Nanobody variants against proline dipeptidase PepQ

The target is proline dipeptidase PepQ from Mycoplasmoidales, possibly a single domain of it: MQLYEIKKSKFYSKVFEINSKAQVSKIIEDLKKQHKKASHICSAFVFRDDQGFLNSGYSDDKEPKGSAGLPLWNLISKHNLSNVLIVSIRYFGGVKLGKGPLMRAYLNSGKIALEAYLNN

The starting nanobody, numbered sequentially rather than by an antibody scheme: QVQLQESGGGLVQAGGSLRLSCKASGITFDDVVRTWYRQAPGKERELVALIIDADVTYTVDSVKGRFTISRDNVQNTVYLEMNNLKPEDTAVYYCNAKKFLSLDGYWGQGTQVTVSS

A model of the two together, with the target as the first chain:
């Protein structure tokens, strides 16, 4: 996973290739087991299922509404990505971020994960 | 036309330090990602570090804590500070500039880094 760090908070991110909701659920479940002390496990995804229907969604996982999953979803939408799940896992570092800086942190975490995914 | 020029390579003893520079000209696109890669003889080119915008950086685990990427927007130059160098860091180091998520990009000619034991 790729690390982005700001104001003592650590954001670990990765892009996964997916084509079903079951894959999304399993990946999130596995990450919850691996990251039991994480403050938040936030995500956004898009895929076409085997019937050709577009499926998408995001999760803020107890972050303020629209502050984590939505920035990650906007990356997917803006760049017309397909069949991907972006996850950003936050370990709170003791310094609170306002909503604007927090949205920017999740956005930056997602950008790093996407660049690392393409450079692989 | 985009041009990138690396400098600062050379021969250094293990445990030593080098600073690589990559000066760019002609970049006209937004959302620029500046990246350092390296390629050792007989190996595939590998990512070392990247910088998005002015201060969003990522460094691969194998060099984390030893290498730091930074940029100077006035000089249009990206740096790679390399500390505690090891023989396995021996490679040609290349810089790259591209638009975020683009597969197209511009490459420098490379600068040799050789770390002796």
């Amino acid at each position: 996973m790729q690390l982005y760090e700001i104001k003592k908070s650590k954001f670990y991110s990765k892009v996964f290739e997916i084509n079903s909701k079951a894959q999304v659920s399993k990946i999130i479940e596995d990450l919850k087991k691996q990251h039991k002390k994480a403050s938040h496990i936030c995500s956004a995804f898009v895929f076409r299922d085997d019937q050709g229907f577009l499926n998408s969604g995001y999760s803020d996982d107890k972050e303020p509404k629209g502050s984590a999953g939505l920035p990650l979803w906007n990356l997917i939408s803006k760049h017309n990505l397909s069949n991907v799940l972006i996850v950003s896992i936050r370990y709170f570092g003791g310094v609170k971020l306002g909503k604007g800086p927090l949205m920017r942190a999740y956005l930056n975490s997602g950008k790093i994960a996407l660049e690392a995914y393409l450079n692989n | 036309q985009v041009q990138l020029q690396e400098s600062g390579g050379g021969l250094v003893q293990a445990g030593g330090s080098l600073r690589l520079s990559c000066k760019a000209s002609g970049i006209t696109f937004d959302d620029v990602v500046r990246t350092w890669y390296r390629q050792a003889p007989g190996k595939e080119r590998e990512l070392v570090a990247l910088i998005i915008d002015a201060d969003v950086t990522y460094t691969v685990d194998s060099v984390k804590g030893r290498f730091t990427i930074s940029r100077d927007n006035v000089q249009n130059t990206v740096y790679l500070e390399m500390n505690n160098l090891k023989p396995e860091d021996t490679a040609v180091y290349y810089c790259n500039a591209k638009k975020f998520l683009s597969l197209d990009g511009y490459w420098g000619q490379g600068t040799q880094v050789t770390v002796s034991s």

All structures and binding outcomes described here are computed predictions, and none has been checked by experiment.

Trial 1. The Thr35→Leu variant is predicted to engage the target more strongly than the starting design. In CDR1, Thr35 makes no lasting contact, whereas leucine just reaches target Asn119. Binder Leu103 also settles against target Leu118, so the larger, nonpolar side chain may act partly by adjusting the fit nearby. This variant becomes the template, the best design so far, on which further edits are made.

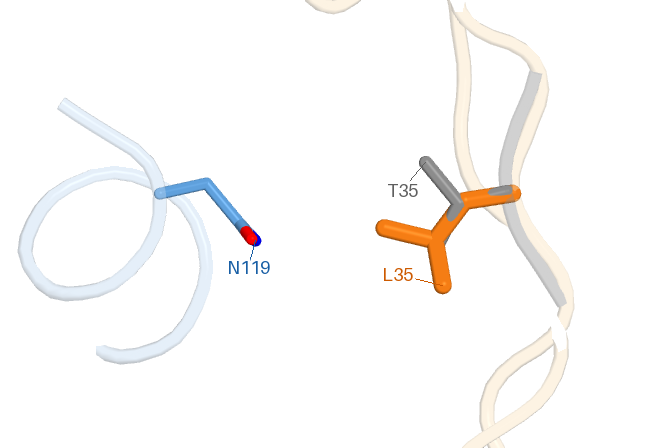
Thr35→Leu beside target Asn119, with the old side chain in gray, the new one in orange and the target in blue. The close-ups each come from a single predicted structure, whose polar contacts are dashed; the text counts only contacts that most of the models share.

Trial 2. As a variant of the template, Val56→Phe + Phe100→Gly is predicted to be a far weaker binder. Val56 in CDR2 rests against target Tyr4, Asn108 and Ile112, and Phe100 in CDR3 covers target Leu75, His79, Lys111, Leu114 and Glu115. The variant cannot be placed reliably on the target. Glycine removes a broad aromatic surface and a rigid ring may crowd position 56, but either edit could be responsible. Both are discarded.

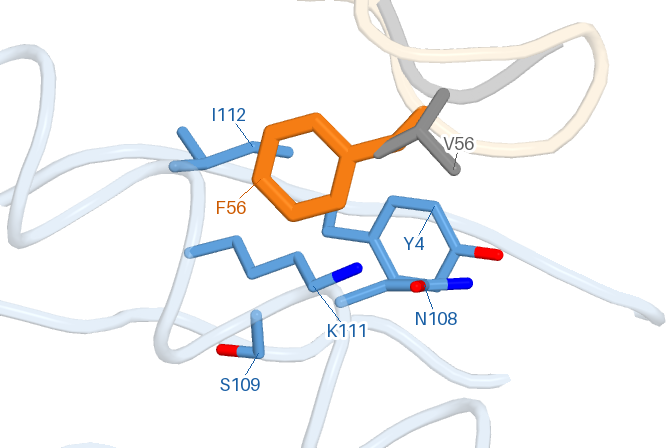
Val56→Phe, laid onto the template's pose, among target Tyr4, Asn108, Lys111 and Ile112.

Trial 3. The Val56→Met + Leu103→Arg change seems to help predicted binding. Met56 keeps valine's partners and adds target Lys111, plausibly because it is longer and flexible. In CDR3, Arg103 replaces packing against target Leu118 with a hydrogen bond to that residue's backbone. Binder Leu47 now meets target Asn119, and binder Leu50 and Ile52 meet target Glu115, although binder Tyr58 leaves target Ile112. Neither edit can be credited alone, and both enter the template.

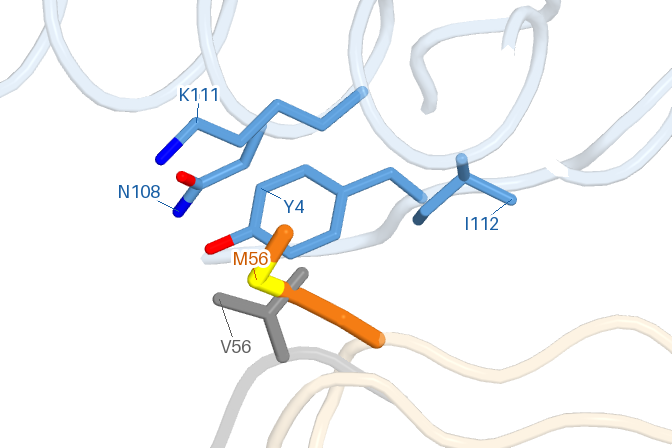
Val56→Met with target Tyr4, Asn108, Lys111 and Ile112.

Trial 4. The Leu35→Thr + Tyr58→Phe + Leu101→Ile substitutions greatly reduce predicted affinity, leaving no dependable model of the complex. The first undoes trial 1, and the second removes the CDR2 hydroxyl that presumably forms the hydrogen bond to target Asn120. Leu101 in CDR3 lies against target His79, Leu114, Glu115 and Leu118, and its backbone bonds to that glutamate. Isoleucine branches closer to the backbone and might disturb this fit. The template is unchanged.

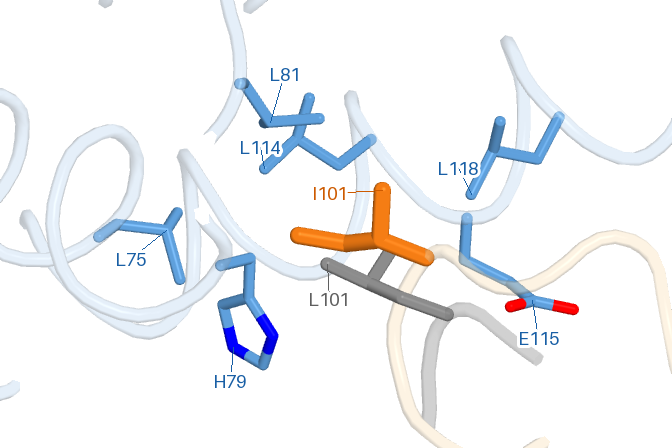
Leu101→Ile with target His79, Leu114, Glu115 and Leu118.

Trial 5. The Val33→Asn + Phe100→Glu + Arg103→Leu variant is expected to engage the target much less strongly than the template. No convincing bound arrangement emerges. Val33 in CDR1 and Phe100 in CDR3 both touch target Glu115, so the edits replace nonpolar packing with polar groups and may bring two negative charges together. Arginine's bond to the backbone of target Leu118 would also go. None of the edits is kept.

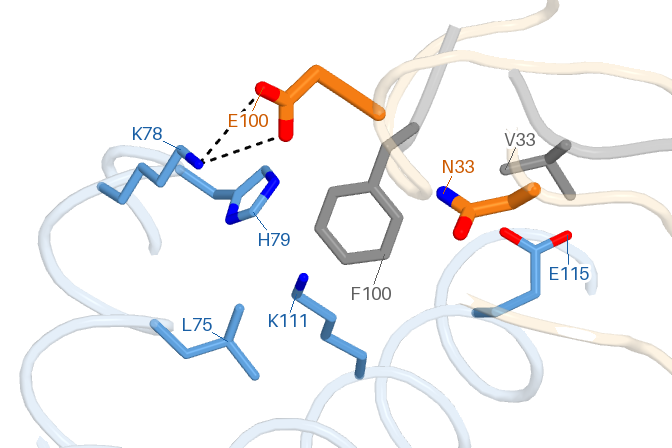
Phe100→Glu and Val33→Asn with target Leu75, His79, Lys111 and Glu115.

Trial 6. As a variant of the template, Thr57→Ser is computed to be a weaker binder. In CDR2, Thr57 only grazes target Leu3 and Ile112, and serine, which lacks its methyl group, grazes Ile112 alone. So marginal a difference in contact does not readily explain the result. Threonine stays.

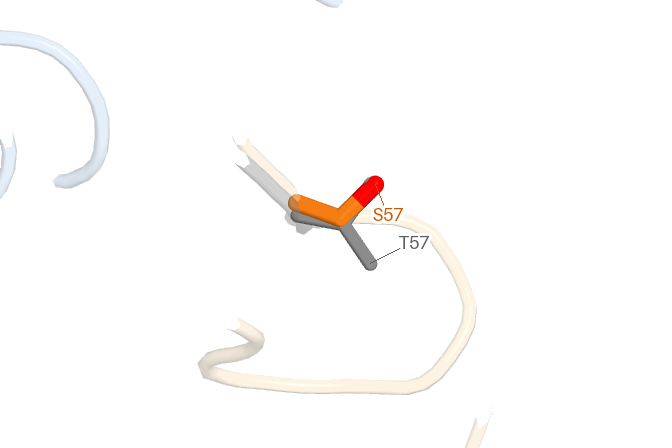
Thr57→Ser, with no target residue near enough to be drawn.

Trial 7. The Leu35→Arg + Leu50→Phe + Phe100→Tyr change seems to hurt modelled binding. In CDR2, Phe50 extends its packing from target Glu115 to Ile112 and Ala116, but binder Arg35 only brushes target Glu115 and Asn119. Binder Tyr100 bonds to the backbone of target Lys111 and gives up target Leu75. Binder Tyr37 and Leu47 lose their hold on target Asn119, as does binder Ile52 on target Lys111. The bulkier side chains may displace their neighbours, and all are dropped.

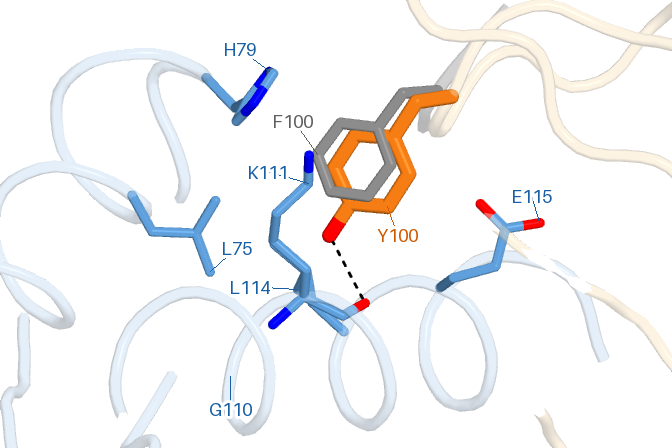
Phe100→Tyr with target Leu75, His79, Lys111 and Glu115.

Trial 8. The Leu50→Asn + Ile52→Val + Leu101→Val substitutions sharply lower expected affinity, and the binder's position becomes uncertain. All three original side chains press against target Glu115, with Ile52 in CDR2 also reaching target Lys111 and Ile112. Making one polar and shortening the others probably thins the nonpolar cover over this helix. The template stands.

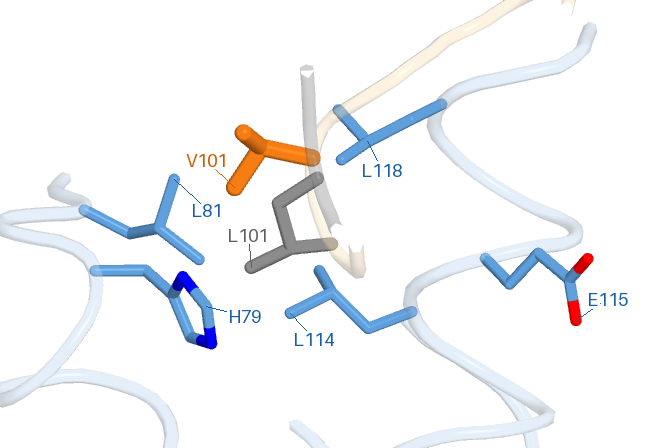
Leu101→Val with target His79, Leu114, Glu115 and Leu118.

Trial 9. The Lys99→Arg variant is predicted to engage the target about as strongly as the template. Lys99 in CDR3 has no persistent partner on the target. Arginine keeps the charge and makes only glancing contact with target Glu115, while binder Ile52 slips off target Ile112. The position appears peripheral, and lysine is retained.

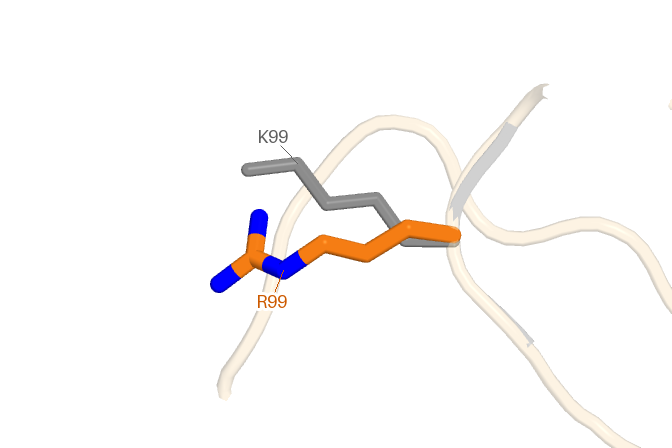
Lys99→Arg, with no target residue within drawing distance.

Trial 10. As a variant of the template, Arg34→Met + Tyr58→Asp + Asp104→Val is predicted to be a stronger binder. Binder Tyr58 lies against target Gln2 and Ala116 and bonds to target Asn120. The shorter aspartate keeps only Gln2 but now hydrogen-bonds to it, and binder Leu50 takes up the contact with target Ala116. Positions 34 in CDR1 and 104 in CDR3 have no stable target contact before or after. Position 58 thus offers the most visible explanation, though indirect effects of the others are not excluded. All three edits join the template.

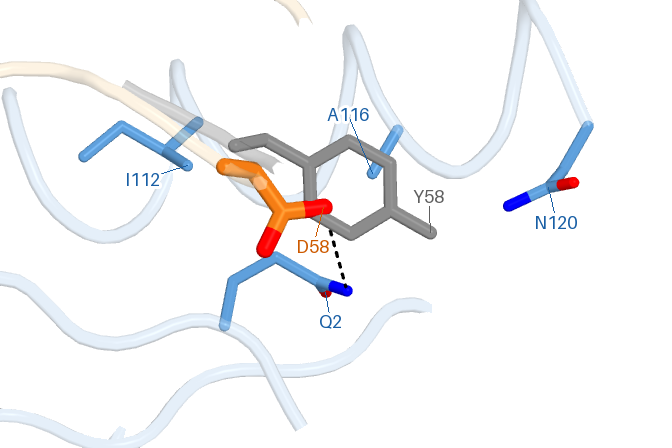
Tyr58→Asp with target Gln2, Ile112, Ala116 and Asn120.

Trial 11. The Lys98→Asn change seems to hurt predicted binding severely. Lys98 in CDR3 forms a salt bridge with target Glu115, which the short, neutral asparagine cannot reproduce, and the variant finds no reliable binding mode. Because the edit is made alone, it singles out this lysine as important. A likely reason is that a glutamate surrounded by nonpolar binder side chains needs a countercharge. Lysine stays.

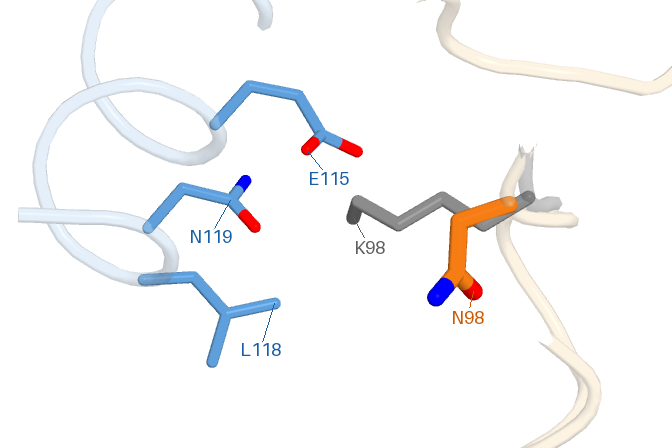
Lys98→Asn, superimposed on the template's pose, with target Glu115, Leu118 and Asn119.

Trial 12. The Met56→Thr + Asp58→Tyr + Arg103→Leu substitutions greatly reduce computed affinity. Binder Thr56 keeps target Asn108 and Ile112 but falls short of Tyr4 and Lys111. Binder Tyr58 exchanges the hydrogen bond to target Gln2 for one to Asn120 and spreads onto target Ile112 and Ala116, which binder Ile52 and Leu50 respectively lose. Binder Asp55 no longer bonds to target Tyr4. Since binder Leu103 still rests on target Leu118, the damage appears centred on CDR2. The edits are rejected.

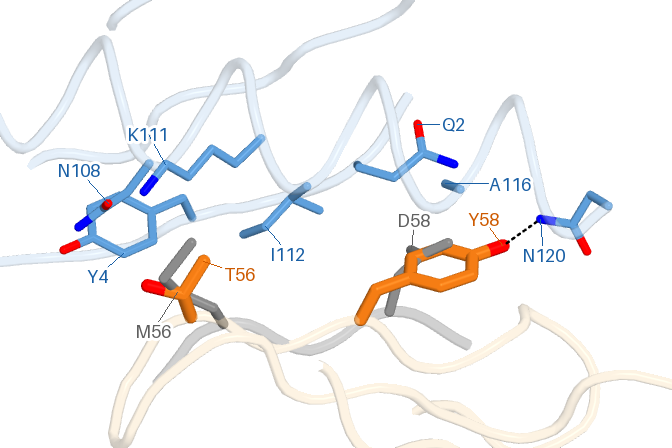
Met56→Thr and Asp58→Tyr with target Gln2, Tyr4, Ile112, Ala116 and Asn120.

Trial 13. The Leu35→Glu + Thr57→Asn + Arg103→Leu variant is modelled as engaging the target far less strongly than the template, with no well-defined complex. Binder Glu35 replaces packing on target Asn119 with a negative charge near target Glu115, so repulsion is plausible. However, binder Thr57 is sensitive even to serine, and the change at 103, beside target Leu118, may also contribute. The template is kept.

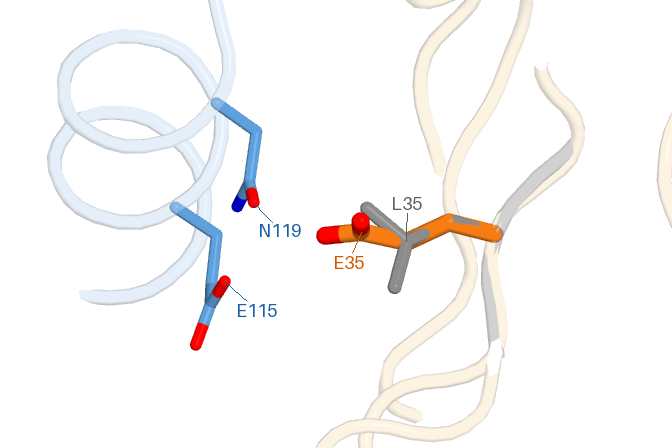
Leu35→Glu, laid onto the template's pose, with target Glu115 and Asn119.

Trial 14. As a variant of the template, Asp58→Gln + Leu101→Glu is expected to be a much weaker binder, and its placement is unresolved. Binder Glu101 would put a carboxylate against target Leu114 and Leu118 and next to target Glu115, probably a poor match in both polarity and charge. Glutamine at 58 may also disturb the bond to target Gln2. Neither edit is carried forward.

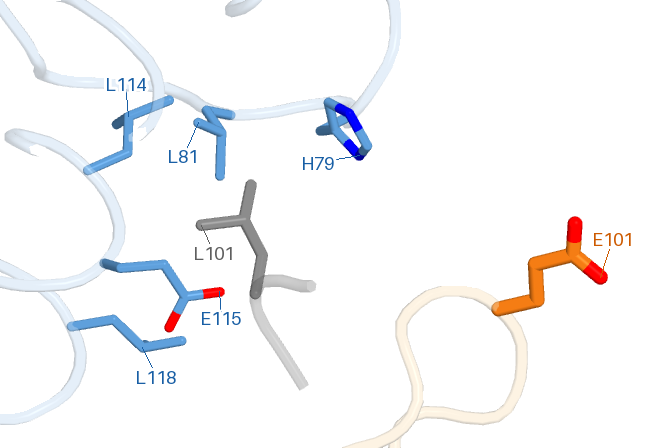
Leu101→Glu, overlaid on the template's pose, with target His79, Leu114, Glu115 and Leu118.

Trial 15. The Phe100→Tyr change seems to hurt computed binding. Made alone, it repeats several shifts seen in trial 7: tyrosine bonds to the backbone of target Lys111, contact with target Leu75 disappears, and binder Ile52 leaves target Lys111. The added hydrogen bond apparently does not repay the lost packing and the cost of bringing a hydroxyl into this site. Phenylalanine remains.

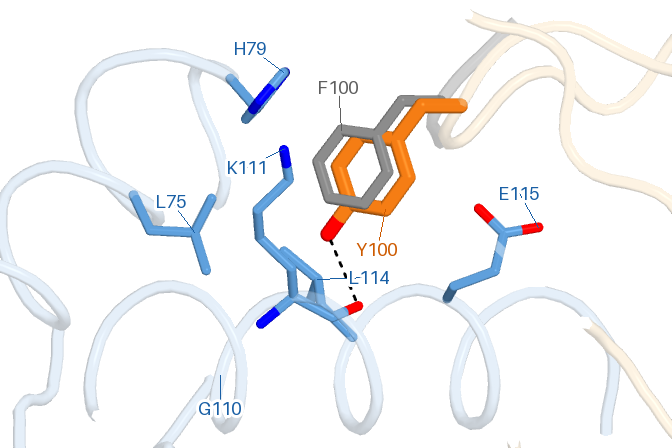
Phe100→Tyr beside target Leu75, His79, Lys111, Leu114 and Glu115.

Trial 16. The Leu35→Phe + Thr57→Ile + Leu101→Glu substitutions cut predicted affinity steeply and yield no trustworthy bound structure. As in trial 14, glutamate replaces the leucine lying against target Leu114 and Leu118, which strengthens the suspicion that negative charge is unwelcome there. A larger ring near target Asn119 and the loss of the hydroxyl at 57 remain possible causes too. The template does not change.

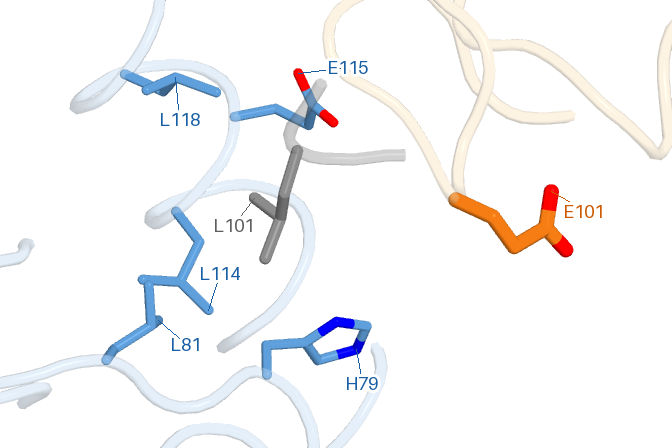
Leu101→Glu, set onto the template's pose, with target His79, Leu81, Leu114, Glu115 and Leu118.

Trial 17. The Asp55→Tyr + Met56→Lys + Thr57→Tyr variant is predicted to engage the target less strongly than the template. CDR2 largely releases target Tyr4: Tyr55 only skims the residue to which aspartate bonds, and Lys56 no longer packs against it. Binder Tyr57 stays marginal, while binder Ile52 and Phe100 lose target Ile112 and Leu75, respectively. New hydrogen bonds from binder Tyr37, Asp58 and Asp61 to the backbones of target Asn119, Leu3 and Met1 apparently fail to compensate. The edits are set aside.

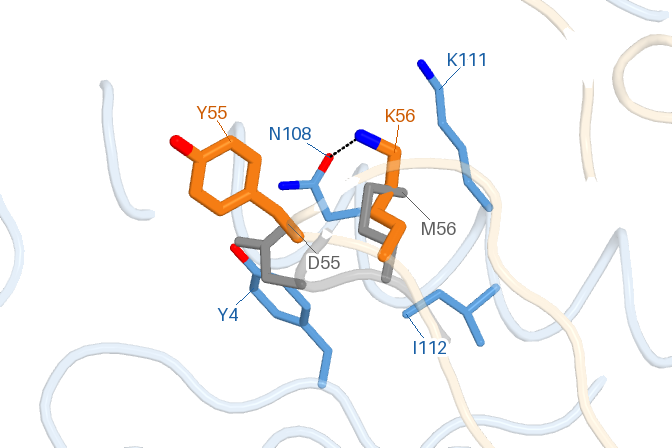
Met56→Lys and Asp55→Tyr with target Tyr4, Asn108, Lys111 and Ile112.

Trial 18. As a variant of the template, Leu35→Asn + Lys98→Gln + Leu101→Trp is computed to be a far weaker binder, with no settled position on the target. Glutamine cannot keep the salt bridge to target Glu115, which trial 11 suggests could be enough to explain the loss. Tryptophan may also overfill the space between target His79 and Leu118, and asparagine offers less nonpolar surface to target Asn119. None is adopted.

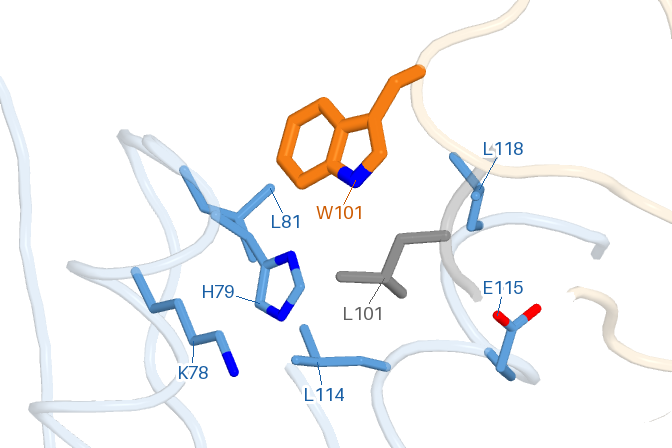
Leu101→Trp, laid onto the template's pose, with target His79, Leu114, Glu115 and Leu118.

Trial 19. The Leu35→Arg + Asp58→Gly change seems to hurt predicted binding greatly. Binder Arg35 gains a salt bridge to target Glu115 and a hydrogen bond to its backbone, but target Asn119 loses both the leucine packing and its bond to binder Tyr37. Binder Gly58 only grazes target Gln2 and Ile112, although the backbone of binder Thr59 now bonds to that glutamine. The new polar contacts seem not to replace the old ones, and glycine may loosen the chain. Neither edit is kept.

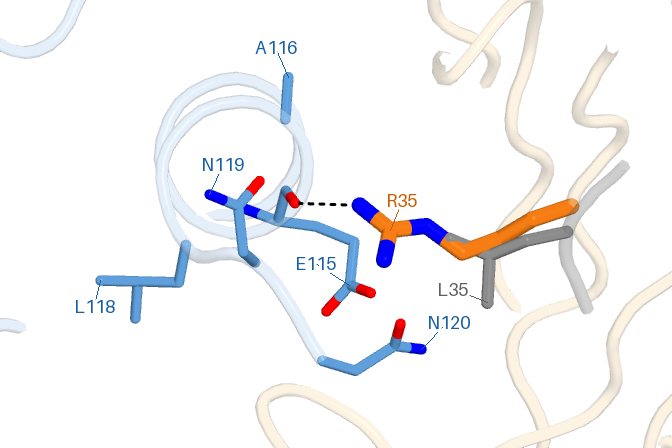
Leu35→Arg with target Glu115, Ala116, Leu118, Asn119 and Asn120.

The best design overall is the template from trial 10, carrying Arg34→Met + Thr35→Leu + Val56→Met + Tyr58→Asp + Leu103→Arg + Asp104→Val. Its interface is modelled with confidence, and it is predicted to bind far better than the starting design.

Its sequence is: QVQLQESGGGLVQAGGSLRLSCKASGITFDDVVMLWYRQAPGKERELVALIIDADMTDTVDSVKGRFTISRDNVQNTVYLEMNNLKPEDTAVYYCNAKKFLSRVGYWGQGTQVTVSS

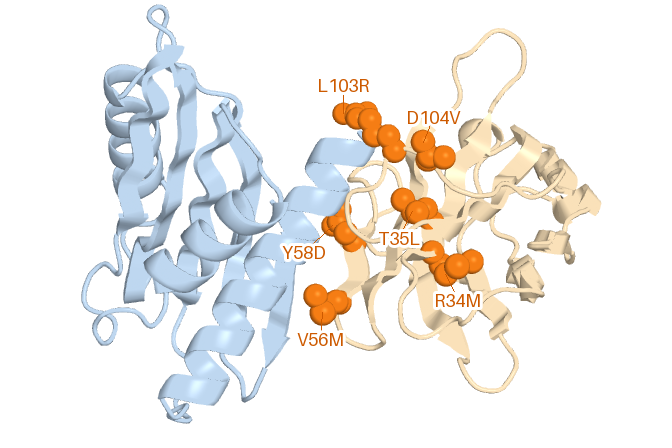
The whole final complex, with the target in pale blue, the binder in pale orange and the side chains that differ from the start as orange spheres.

The predictions favor a binder that covers the target helix from Asn108 to Asn119 with mostly nonpolar side chains and meets target Glu115 with a lysine at 98. Binder Val33, Leu50, Ile52, Phe100 and Leu101 surround that glutamate, and the last two also reach target His79. Single edits support lysine over asparagine at 98, phenylalanine over tyrosine at 100, leucine over threonine at 35 and, for unclear reasons, threonine over serine at 57. Binder Leu35 joins framework Tyr37 and Leu47 in holding target Asn119.

On the less certain evidence of combined edits, the predictions also favor leucine at 101, a long, flexible methionine at 56, arginine at 103 beside target Leu118, and aspartates at 55 and 58 that hydrogen-bond to target Tyr4 and Gln2. They disfavor variants with glutamate at 35, 100 or 101, or with smaller side chains at 52, 100 or 101. An added hydrogen bond or salt bridge is no guarantee of better predicted binding, particularly when it comes at the expense of packing on target Tyr4, Leu75 or Asn119.